# Recognition of a nucleotidyl transferase domain by an antibody Fv

The starting design is an antibody Fv set against a polymerase nucleotidyl transferase domain-containing protein from the Terrabacteria group. The structures here are modeled, and every effect on binding is a prediction drawn from them, not a measurement.

Target, possibly one domain of the full protein: MIKGITDKEYKIIKDILKNYDAKFFAYGSRVKGDFSELSDLDILVKSEKNIIPELKILFDTSYLPYVVNFTNYNSIDKNFYNLIKNDLIEI

Starting Fv, numbered sequentially along each chain: VH: EVQLQQSGPELVKPGASVKVSCKASGYTRRSQGMYWVKQSHGKSLEWIGYIDEDDPVGSYNQKFKGKATLTVDKSSSTAFMHLNSLTSEDSAVYYCARFVKDKKTIDIYWGQGTSVTVSS VL: DIVLTQSPASLAVSLGQRATISCKASQSVSSYVVREMNWYQQKPGQPPKLLIYAASNLASAIPARFSGSGSGTDFTLNIHPVQEEDAATYYCQQTSGVMITFGGGTKLEIK

Predicted complex (target, then binder):
């Protein structure tokens, strides 16, 4: 369960992400650890195409009340991935 | 409260370049990127591009690719827009703007505008 | 690109009456993204000021006489009752894609 995301906010997230042929996984404080209402939402992106530049604009201009950060699975540091891999929540 | 302070007016000759600055101050806890917008006299607004502090690539309206280059100096909280090869069509007021996400509210803050006049 | 067409281009409204401004998008917008229509007020020599975000939500410190509505391709800004300080140009703006576009503007005069 991704902490502190309302049903309306989750629908905004899904509405943006559904347009891409990719897999998306939440991680970070909203999945494991202490979060606040204004904590970033961290998303790991598995995609053949580099869609992160587009996603940054779409989420920044969205009306979500928190910042959404993206990490590219194809270039993620392996040590960092090993720290988060067991806590991923598919979106 | 967020404030965006832009550099002063520019009067330049055709073919020259100009660099407009936009310094952010005040409470910016969850704000991220900076938007740039052009407004020619008596005309509507055109989005130029977007630059994120943590990603120097930026995203551009295709119309402005090659014309505008956006950068950010994170240490000074200042965004920059560089316009090259200026012509009379580039004469306009240029704004920076930022969405601010704070306490479940969403606001957009604008700089005061920078007038660029290209004259021979 | 999504083209935003505003109408009318200008209008004159008596003090205390209703001003209605239309914005039509060239493409229908998907569910939650459809509510990414913003409205701005701009007075001469000033930057735009956000009035309405996500089609119908008042921005911070904006008076309740401003209201927004619409979905799909048709959006409306209403000002009622119109006051003298409302003389300005009004713009719609969409952010439903990676491309941000603005309407051509509607100039409101108080007669």
């Amino acid at each position: 369960m991704i902490k502190g995301i309302t049903d309306k906010e989750y629908k905004i997230i899904k509405d943006i992400l559904k347009n891409y042929d990719a897999k998306f996984f939440a991680y970070g404080s909203r999945v494991k650890g202490d979060f606040s209402e204004l904590s970033d939402l961290d998303i790991l992106v598995k995609s053949e195409k580099n869609i992160i530049p587009e996603l940054k604009i779409l989420f920044d201009t969205s009306y979500l009340p928190y910042v959404v950060n993206f990490t590219n699975y194809n270039s993620i540091d392996k040590n960092f991935y090993n720290l988060i891999k067991n806590d991923l929540i598919e979106i | 409260e967020v404030q965006l302070q832009q550099s002063g007016p520019e009067l330049v000759k055709p073919g020259a370049s100009v660099k407009v600055s936009c310094k952010a101050s005040g409470y910016t806890r969850r704000s991220q990127g900076m938007y740039w917008v052009k407004q020619s006299h008596g005309k509507s607004l055109e989005w130029i591009g977007y630059i994120d502090e943590d990603d120097p690539v930026g995203s551009y309206n295709q119309k402005f690719k090659g014309k505008a280059t956006l950068t950010v100096d994170k240490s000074s909280s200042t965004a920059f827009m560089h316009l090259n090869s200026l012509t009379s069509e580039d004469s306009a007021v240029y704004y920076c703007a930022r969405f601010v996400k704070d306490k479940k509210t969403i606001d957009i803050y604008w700089g005061q505008g920078t007038s660029v006049t290209v004259s021979s | 690109d999504i083209v935003l067409t505003q109408s009318p281009a200008s209008l004159a409204v008596s003090l205390g009456q209703r001003a209605t401004i239309s914005c039509k998008a060239s493409q229908s917008v998907s569910s939650y993204v459809v509510r990414e229509m913003n409205w701005y007020q701009q007075k001469p020599g000033q930057p735009p000021k956000l009035l309405i975000y996500a089609a119908s939500n008042l921005a911070s410190a904006i008076p309740a006489r401003f209201s927004g509505s619409g979905s799909g391709t048709d959006f409306t800004l209403n000002i009622h009752p119109v006051q003298e300080e409302d003389a300005a140009t009004y713009y719609c703006q969409q952010t439903s894609g990676v491309m941000i576009t603005f309407g051509g503007g509607t100039k409101l005069e108080i007669k």

The Fv sits where a target helix ends at D60 and T61 and runs into a loop bearing Y63. Heavy-chain Y35 hydrogen-bonds to target D60, while heavy-chain K101 bonds to the nearby target backbone. Target Y63 lies among heavy-chain I106 and light-chain E36, N38, Y53 and A54. Farther out, heavy-chain R30, D52 and K104 form salt bridges with target D40, K56 and E37, respectively.

## Trial 1

Heavy-chain K103R, in CDR-H3, leaves predicted binding about the same. Lysine and arginine both carry a positive charge, and each only grazes target L38. The starting design remains the running best.

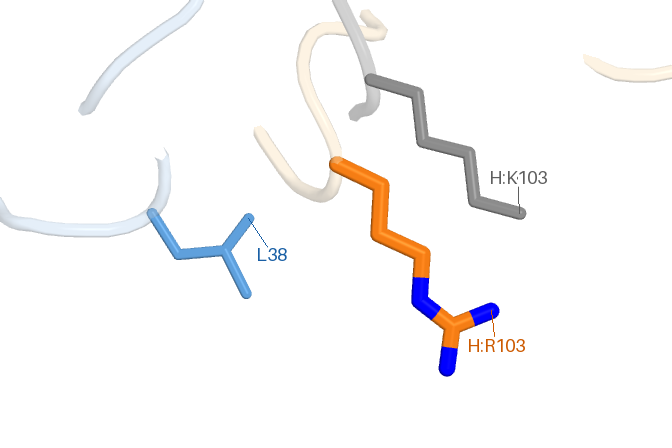
Heavy-chain K103R near target L38, with the old side chain in gray, the new one in orange and the target in blue. The close-ups each come from a single predicted structure, whose polar contacts are dashed; the text goes by what most predictions agree on, which may be fewer bonds.

## Trial 2

Heavy-chain R29V, light-chain N38I and light-chain I100L together make little difference to predicted binding and are not kept. Heavy-chain 29 and light-chain 100 give up faint contacts with target L38 and T61, respectively. Isoleucine at light-chain 38 cannot make asparagine's hydrogen bond to target Y63, while heavy-chain K101 gains a bond to target S62. Losses and gains may offset one another.

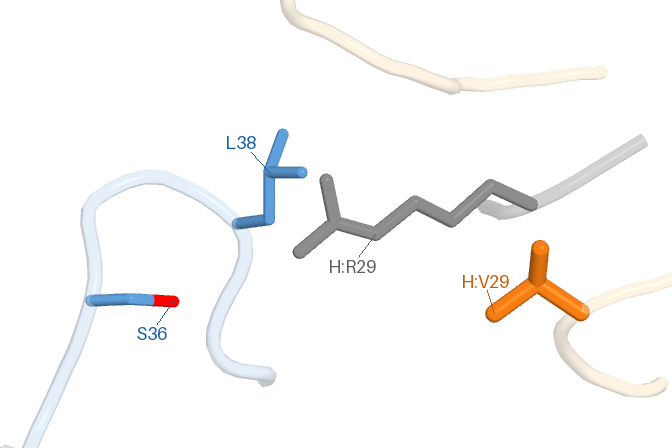
Heavy-chain R29V beside target S36 and L38.

## Trial 3

With light-chain E36V, in CDR-L1, the Fv is about as likely to bind, by the model. Glutamate rests against target Y63, whereas the shorter valine only brushes target T61, and light-chain V33 picks up contact with target D15. The glutamate seems dispensable here, but the running best is unchanged.

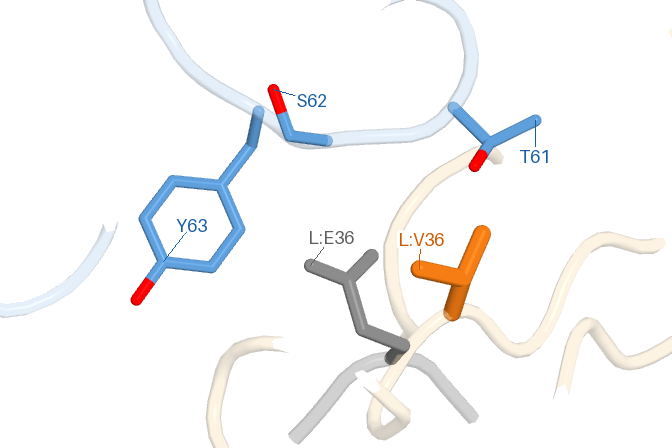
Light-chain E36V with target T61, S62 and Y63.

## Trial 4

Heavy-chain I106Y, in CDR-H3, is predicted to bind far more tightly. Isoleucine offers only packing against target Y63. Tyrosine retains that contact and adds a hydrogen bond to the backbone of target T61, while light-chain V33 and V34 settle against target K11 and Y63, respectively. Backbone carbonyls at a helix end often lack partners, which probably suits a ring tipped with a hydroxyl. This design becomes the running best.

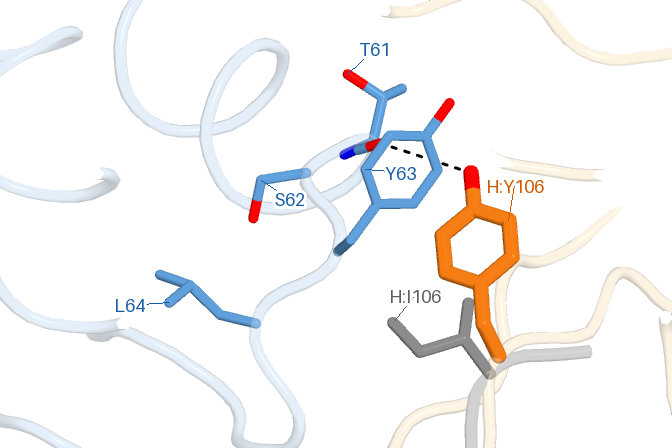
Heavy-chain I106Y with target T61, S62, Y63 and L64.

## Trial 5

Heavy-chain Y106E makes the design much less likely to bind, by the model. Glutamate loses both the bond to the target T61 backbone and the packing against target Y63, keeping only a glancing contact with target S62. Neighboring contacts rearrange, and heavy-chain F99 slips from target T61 to D60. A carboxylate has no ring and normally cannot donate a hydrogen bond, which plausibly explains the loss. Tyrosine stays.

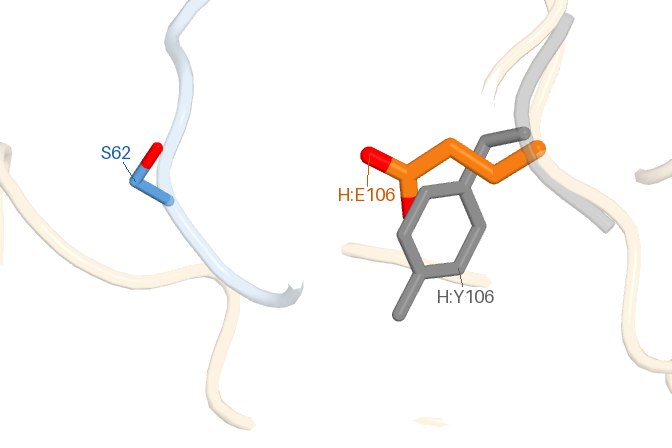
Heavy-chain Y106E near target S62, with the old binder laid onto the new pose.

## Trial 6

With heavy-chain D102S, in CDR-H3, the Fv is predicted to bind more tightly. Aspartate has no stable contact and serine scarcely reaches target P65, so the benefit appears indirect. Heavy-chain K103 now forms a salt bridge with target E9 and lies against P65, and heavy-chain D55 pairs with target K56. Removing a negative charge may free the neighboring lysine to approach an acidic patch. The edit joins the running best.

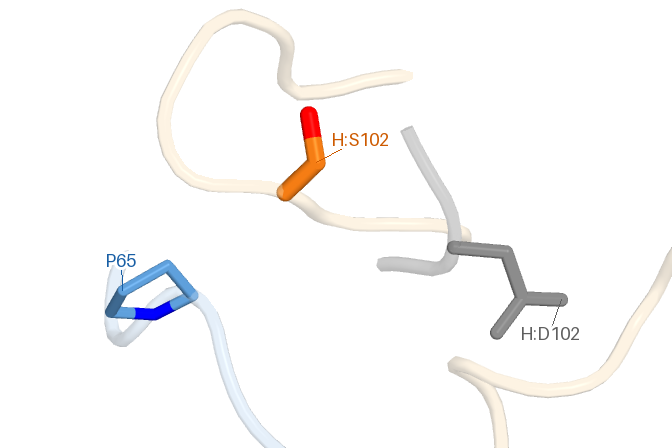
Heavy-chain D102S near target P65, with the old binder laid onto the new pose.

## Trial 7

Heavy-chain Y106E, now alongside S102, is again predicted to bind much more weakly. Glutamate holds none of tyrosine's contacts with target T61 and Y63, and the pose shifts. Heavy-chain Y35 trades its packing on target D60 and T61 for I57, and heavy-chain Q32 leaves target V67. The tyrosine, which is retained, seems to help position the whole Fv.

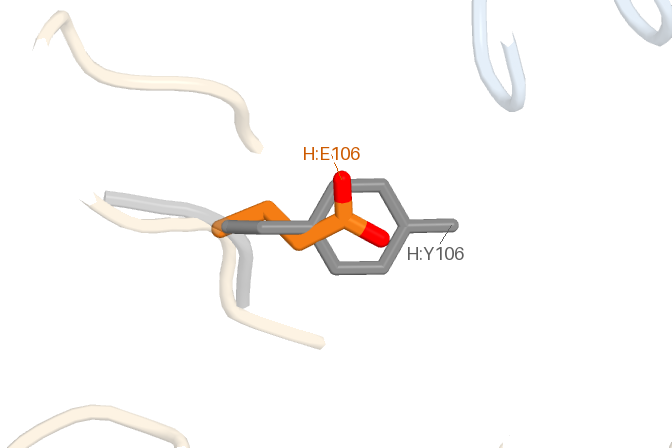
Heavy-chain Y106E, with the old binder laid onto the new pose and no target residue close enough to be drawn.

## Trial 8

Heavy-chain K103W lowers the likelihood of binding, by the model. Tryptophan lies against target E37 and L38, giving up lysine's salt bridge with target E9 and its contact with P65. Heavy-chain D55 also loses target K56, although heavy-chain R29 gains a salt bridge with target D40. Near these glutamates, a positive charge appears more useful than aromatic surface. The running best keeps lysine.

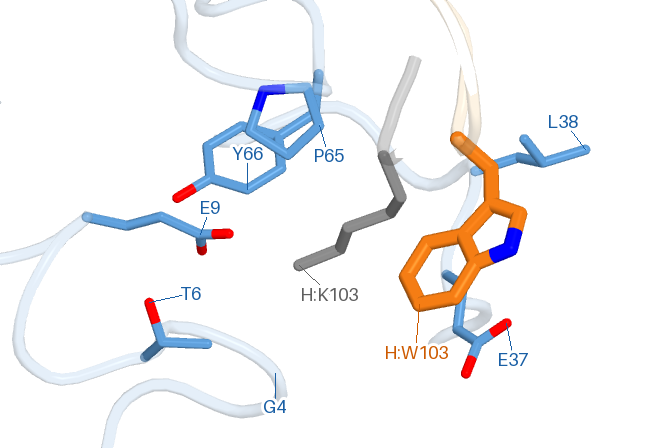
Heavy-chain K103W among target E9, E37, L38 and P65.

## Trial 9

Heavy-chain Y106I restores the original residue, and the Fv is predicted to bind far more weakly. Isoleucine still contacts target Y63 but cannot bond to the T61 backbone. The salt bridges from heavy-chain K103 to target E9 and heavy-chain D55 to target K56 also disappear. Hydrophobic contact alone seems insufficient at this position, so tyrosine remains.

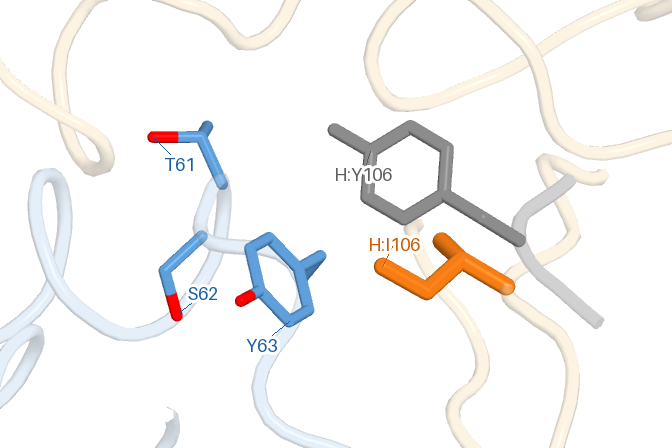
Heavy-chain Y106I with target T61, S62 and Y63.

## Trial 10

Combining heavy-chain F99H, light-chain V33I and light-chain A54W gives a design predicted to bind more weakly. Histidine loosens phenylalanine's contact with target T61, while isoleucine meets target K8 and K11 as valine does. Tryptophan replaces alanine's backbone bond to target Y63 with a bond to the T61 backbone, and heavy-chain Y106 loses that same backbone partner and its packing against Y63. The large ring may displace the tyrosine, though no edit is isolated. None is carried forward.

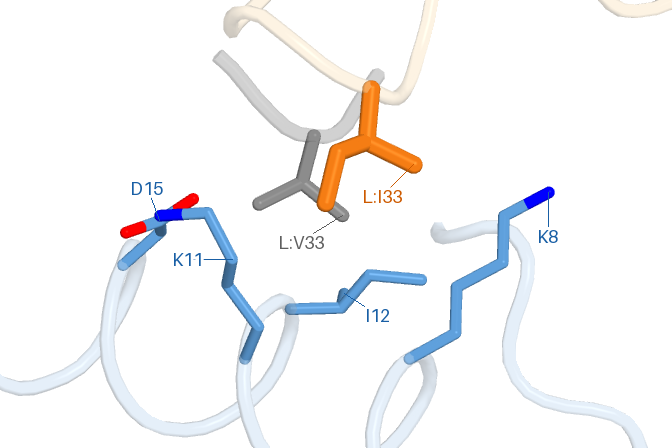
Light-chain V33I with target K8, K11, I12 and D15.

## Trial 11

With heavy-chain D55L, in CDR-H2, the design is less likely to bind, by the model. Leucine touches target P53 and K56 but cannot reproduce aspartate's salt bridge with K56. Charge pairing apparently serves this lysine better than nonpolar contact does, and aspartate stays.

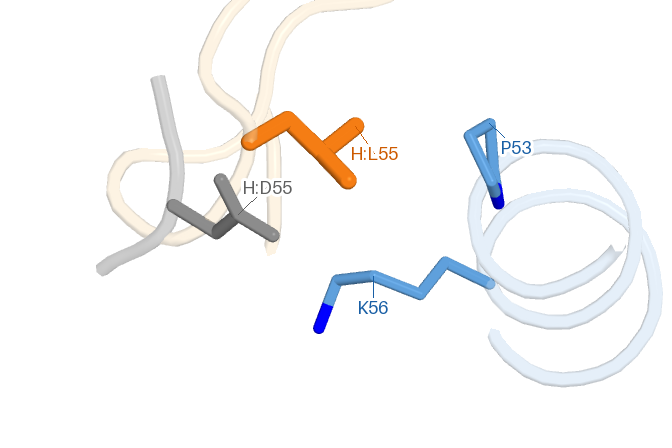
Heavy-chain D55L beside target P53 and K56.

## Trial 12

Heavy-chain S31T, in CDR-H1, has no clear effect on predicted binding. Serine only skims target D60 and V67, and threonine makes no lasting contact, so little seems to be at stake. The running best stands.

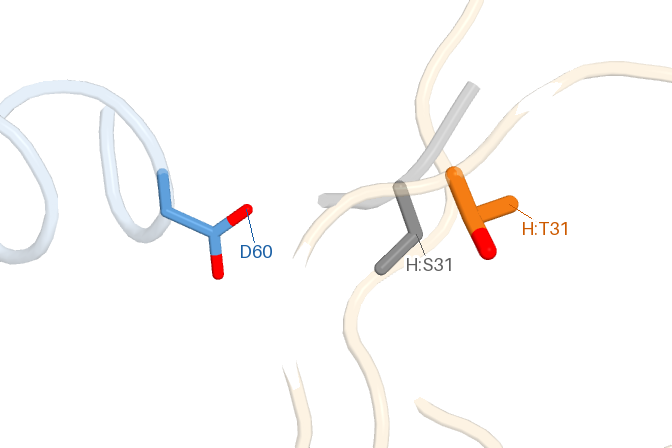
Heavy-chain S31T near target D60.

## Trial 13

Heavy-chain Y35F, heavy-chain S102A and light-chain T95G together make the Fv far less likely to bind, by the model. Phenylalanine lacks the hydroxyl that bonds to target D60, glycine gives up threonine's packing against target T61, and alanine, like serine, just reaches target P65. Target D60 finds new partners in heavy-chain G33 and Y50 but also lies near the like charge of heavy-chain D52. The salt bridges of heavy-chain D55 and K103 are lost too. Any of these changes could contribute, and all three edits are dropped.

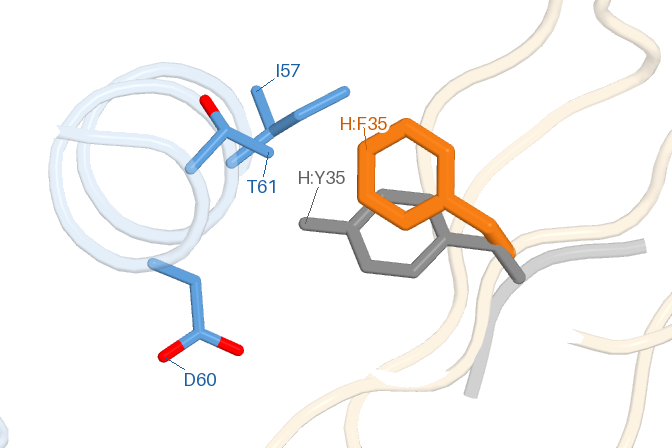
Heavy-chain Y35F with target I57, D60 and T61.

## Trial 14

Light-chain A54L, in CDR-L2, is predicted to bind much more weakly. Leucine keeps alanine's packing and backbone hydrogen bond with target Y63, while heavy-chain K101 loses its bond to the backbone of target L64. These contacts hardly explain so large a drop. Crowding beside Y63 is possible and would also fit the design with tryptophan here. Alanine is retained.

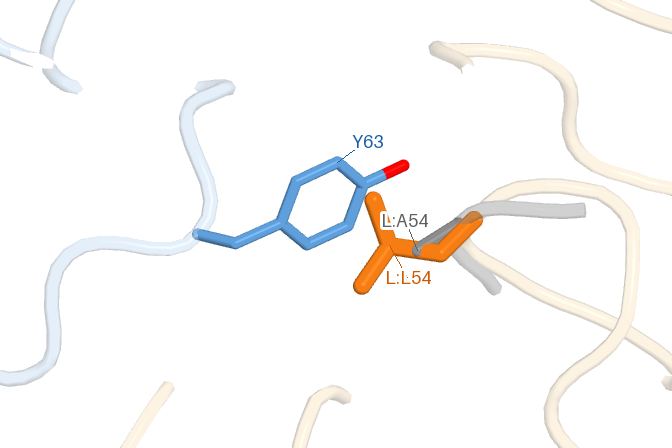
Light-chain A54L against target Y63.

## Trial 15

With light-chain N38L, in CDR-L1, the design is far less likely to bind, by the model. Leucine cannot make asparagine's hydrogen bond to target Y63. Light-chain A54 also loses its bond to Y63, light-chain S31 its bond to target D15, and heavy-chain D55 its salt bridge with target K56. Since isoleucine at this position is tolerated among the edits of trial 2, the cost may depend on side-chain shape or on the surrounding design, including heavy-chain Y106. Asparagine stays.

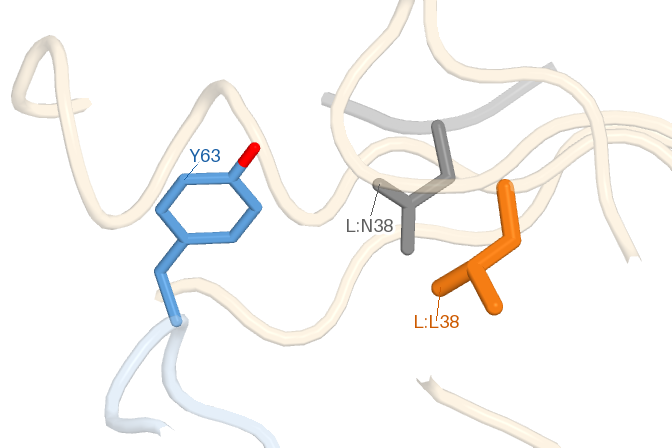
Light-chain N38L near target Y63.

## Trial 16

Heavy-chain D54R, light-chain T95I and light-chain S96K together yield an Fv predicted to bind more tightly. Arginine in CDR-H2 hydrogen-bonds to target N69, where aspartate has no steady partner. In CDR-L3, isoleucine extends threonine's contact with target T61 to include Y63, and lysine exchanges serine's faint touch on target L58 for a salt bridge with D15. Light-chain V98 also gains contact with target I57. Each new side chain suits its partner, but none can be credited separately. All three enter the running best.

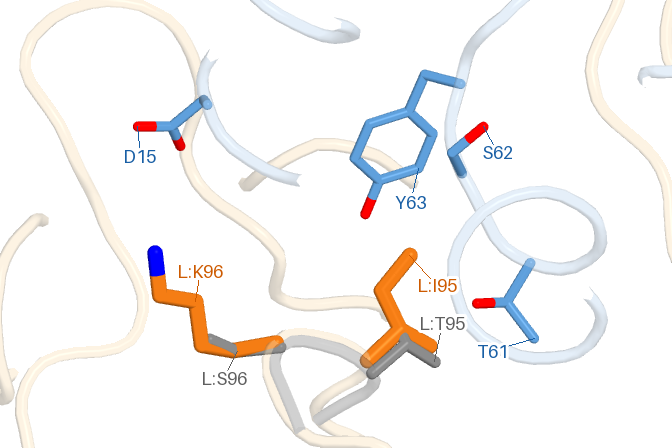
Light-chain T95I and S96K with target D15, T61, S62 and Y63.

## Trial 17

After heavy-chain M34I, in CDR-H1, predicted binding is essentially unchanged. Neither hydrophobic side chain makes steady contact with the target, and the running best keeps methionine.

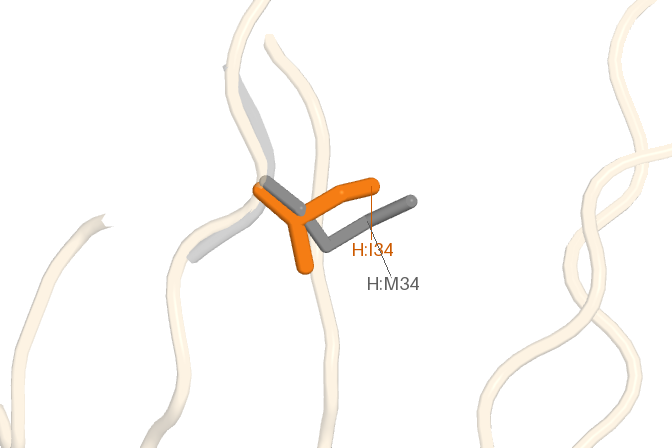
Heavy-chain M34I, with no target residue close enough to be drawn.

## Trial 18

Heavy-chain K103R, on the current running best, leaves the design about as likely to bind, by the model. Arginine preserves lysine's contacts with target E9 and P65, adding a salt bridge with E37 and a hydrogen bond to the G4 backbone. The extra contacts bring no clear gain, suggesting that positive charge, which both residues supply, matters most. Lysine is retained.

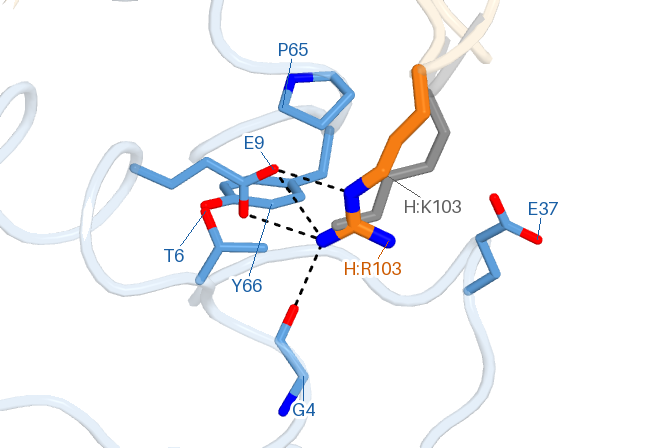
Heavy-chain K103R among target G4, E9, E37 and P65.

## The resulting design

The overall best is the design from trial 16, carrying heavy-chain D54R, D102S and I106Y with light-chain T95I and S96K. It is predicted to bind far more tightly than the start, and its modeled interface is a confident one.

Final Fv: VH: EVQLQQSGPELVKPGASVKVSCKASGYTRRSQGMYWVKQSHGKSLEWIGYIDERDPVGSYNQKFKGKATLTVDKSSSTAFMHLNSLTSEDSAVYYCARFVKSKKTYDIYWGQGTSVTVSS VL: DIVLTQSPASLAVSLGQRATISCKASQSVSSYVVREMNWYQQKPGQPPKLLIYAASNLASAIPARFSGSGSGTDFTLNIHPVQEEDAATYYCQQIKGVMITFGGGTKLEIK

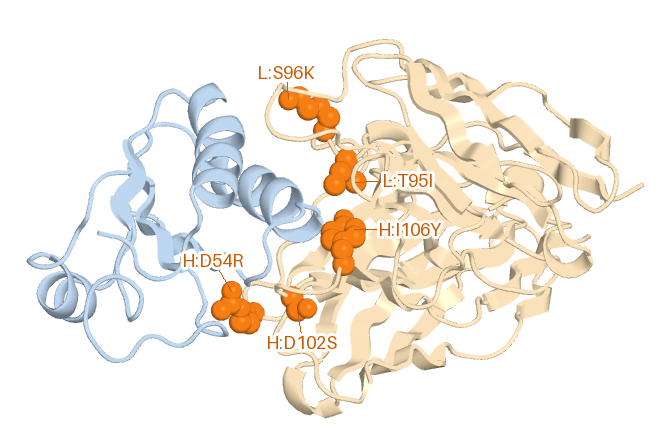
The whole final complex, with the target in pale blue, the binder in pale orange and the side chains that differ from the start as orange spheres.

## What this target wants from a binder

The predictions favor a close fit around target D60, T61 and Y63. The clearest preference is for tyrosine at heavy-chain 106, which both packs against target Y63 and bonds to the T61 backbone. Beside it, they favor a small alanine at light-chain 54 and, in this setting, a hydrogen-bonding asparagine at light-chain 38. Heavy-chain Y35 bonds to target D60, heavy-chain F99 packs against T61 and heavy-chain K101 engages the backbone, though none is tested alone.

Around this core, the predictions favor complementary charge: aspartate at heavy-chain 55 for target K56, and lysine or arginine at heavy-chain 103 for target E9, with neutral serine at heavy-chain 102. Heavy-chain R54 with light-chain I95 and K96 is favored as a set, reaching target N69, T61, Y63 and D15.

By the same predictions, a design should avoid glutamate or isoleucine at heavy-chain 106, aspartate at heavy-chain 102, bulk at light-chain 54, leucine at light-chain 38, and hydrophobic replacements for the charges at heavy-chain 55 and 103.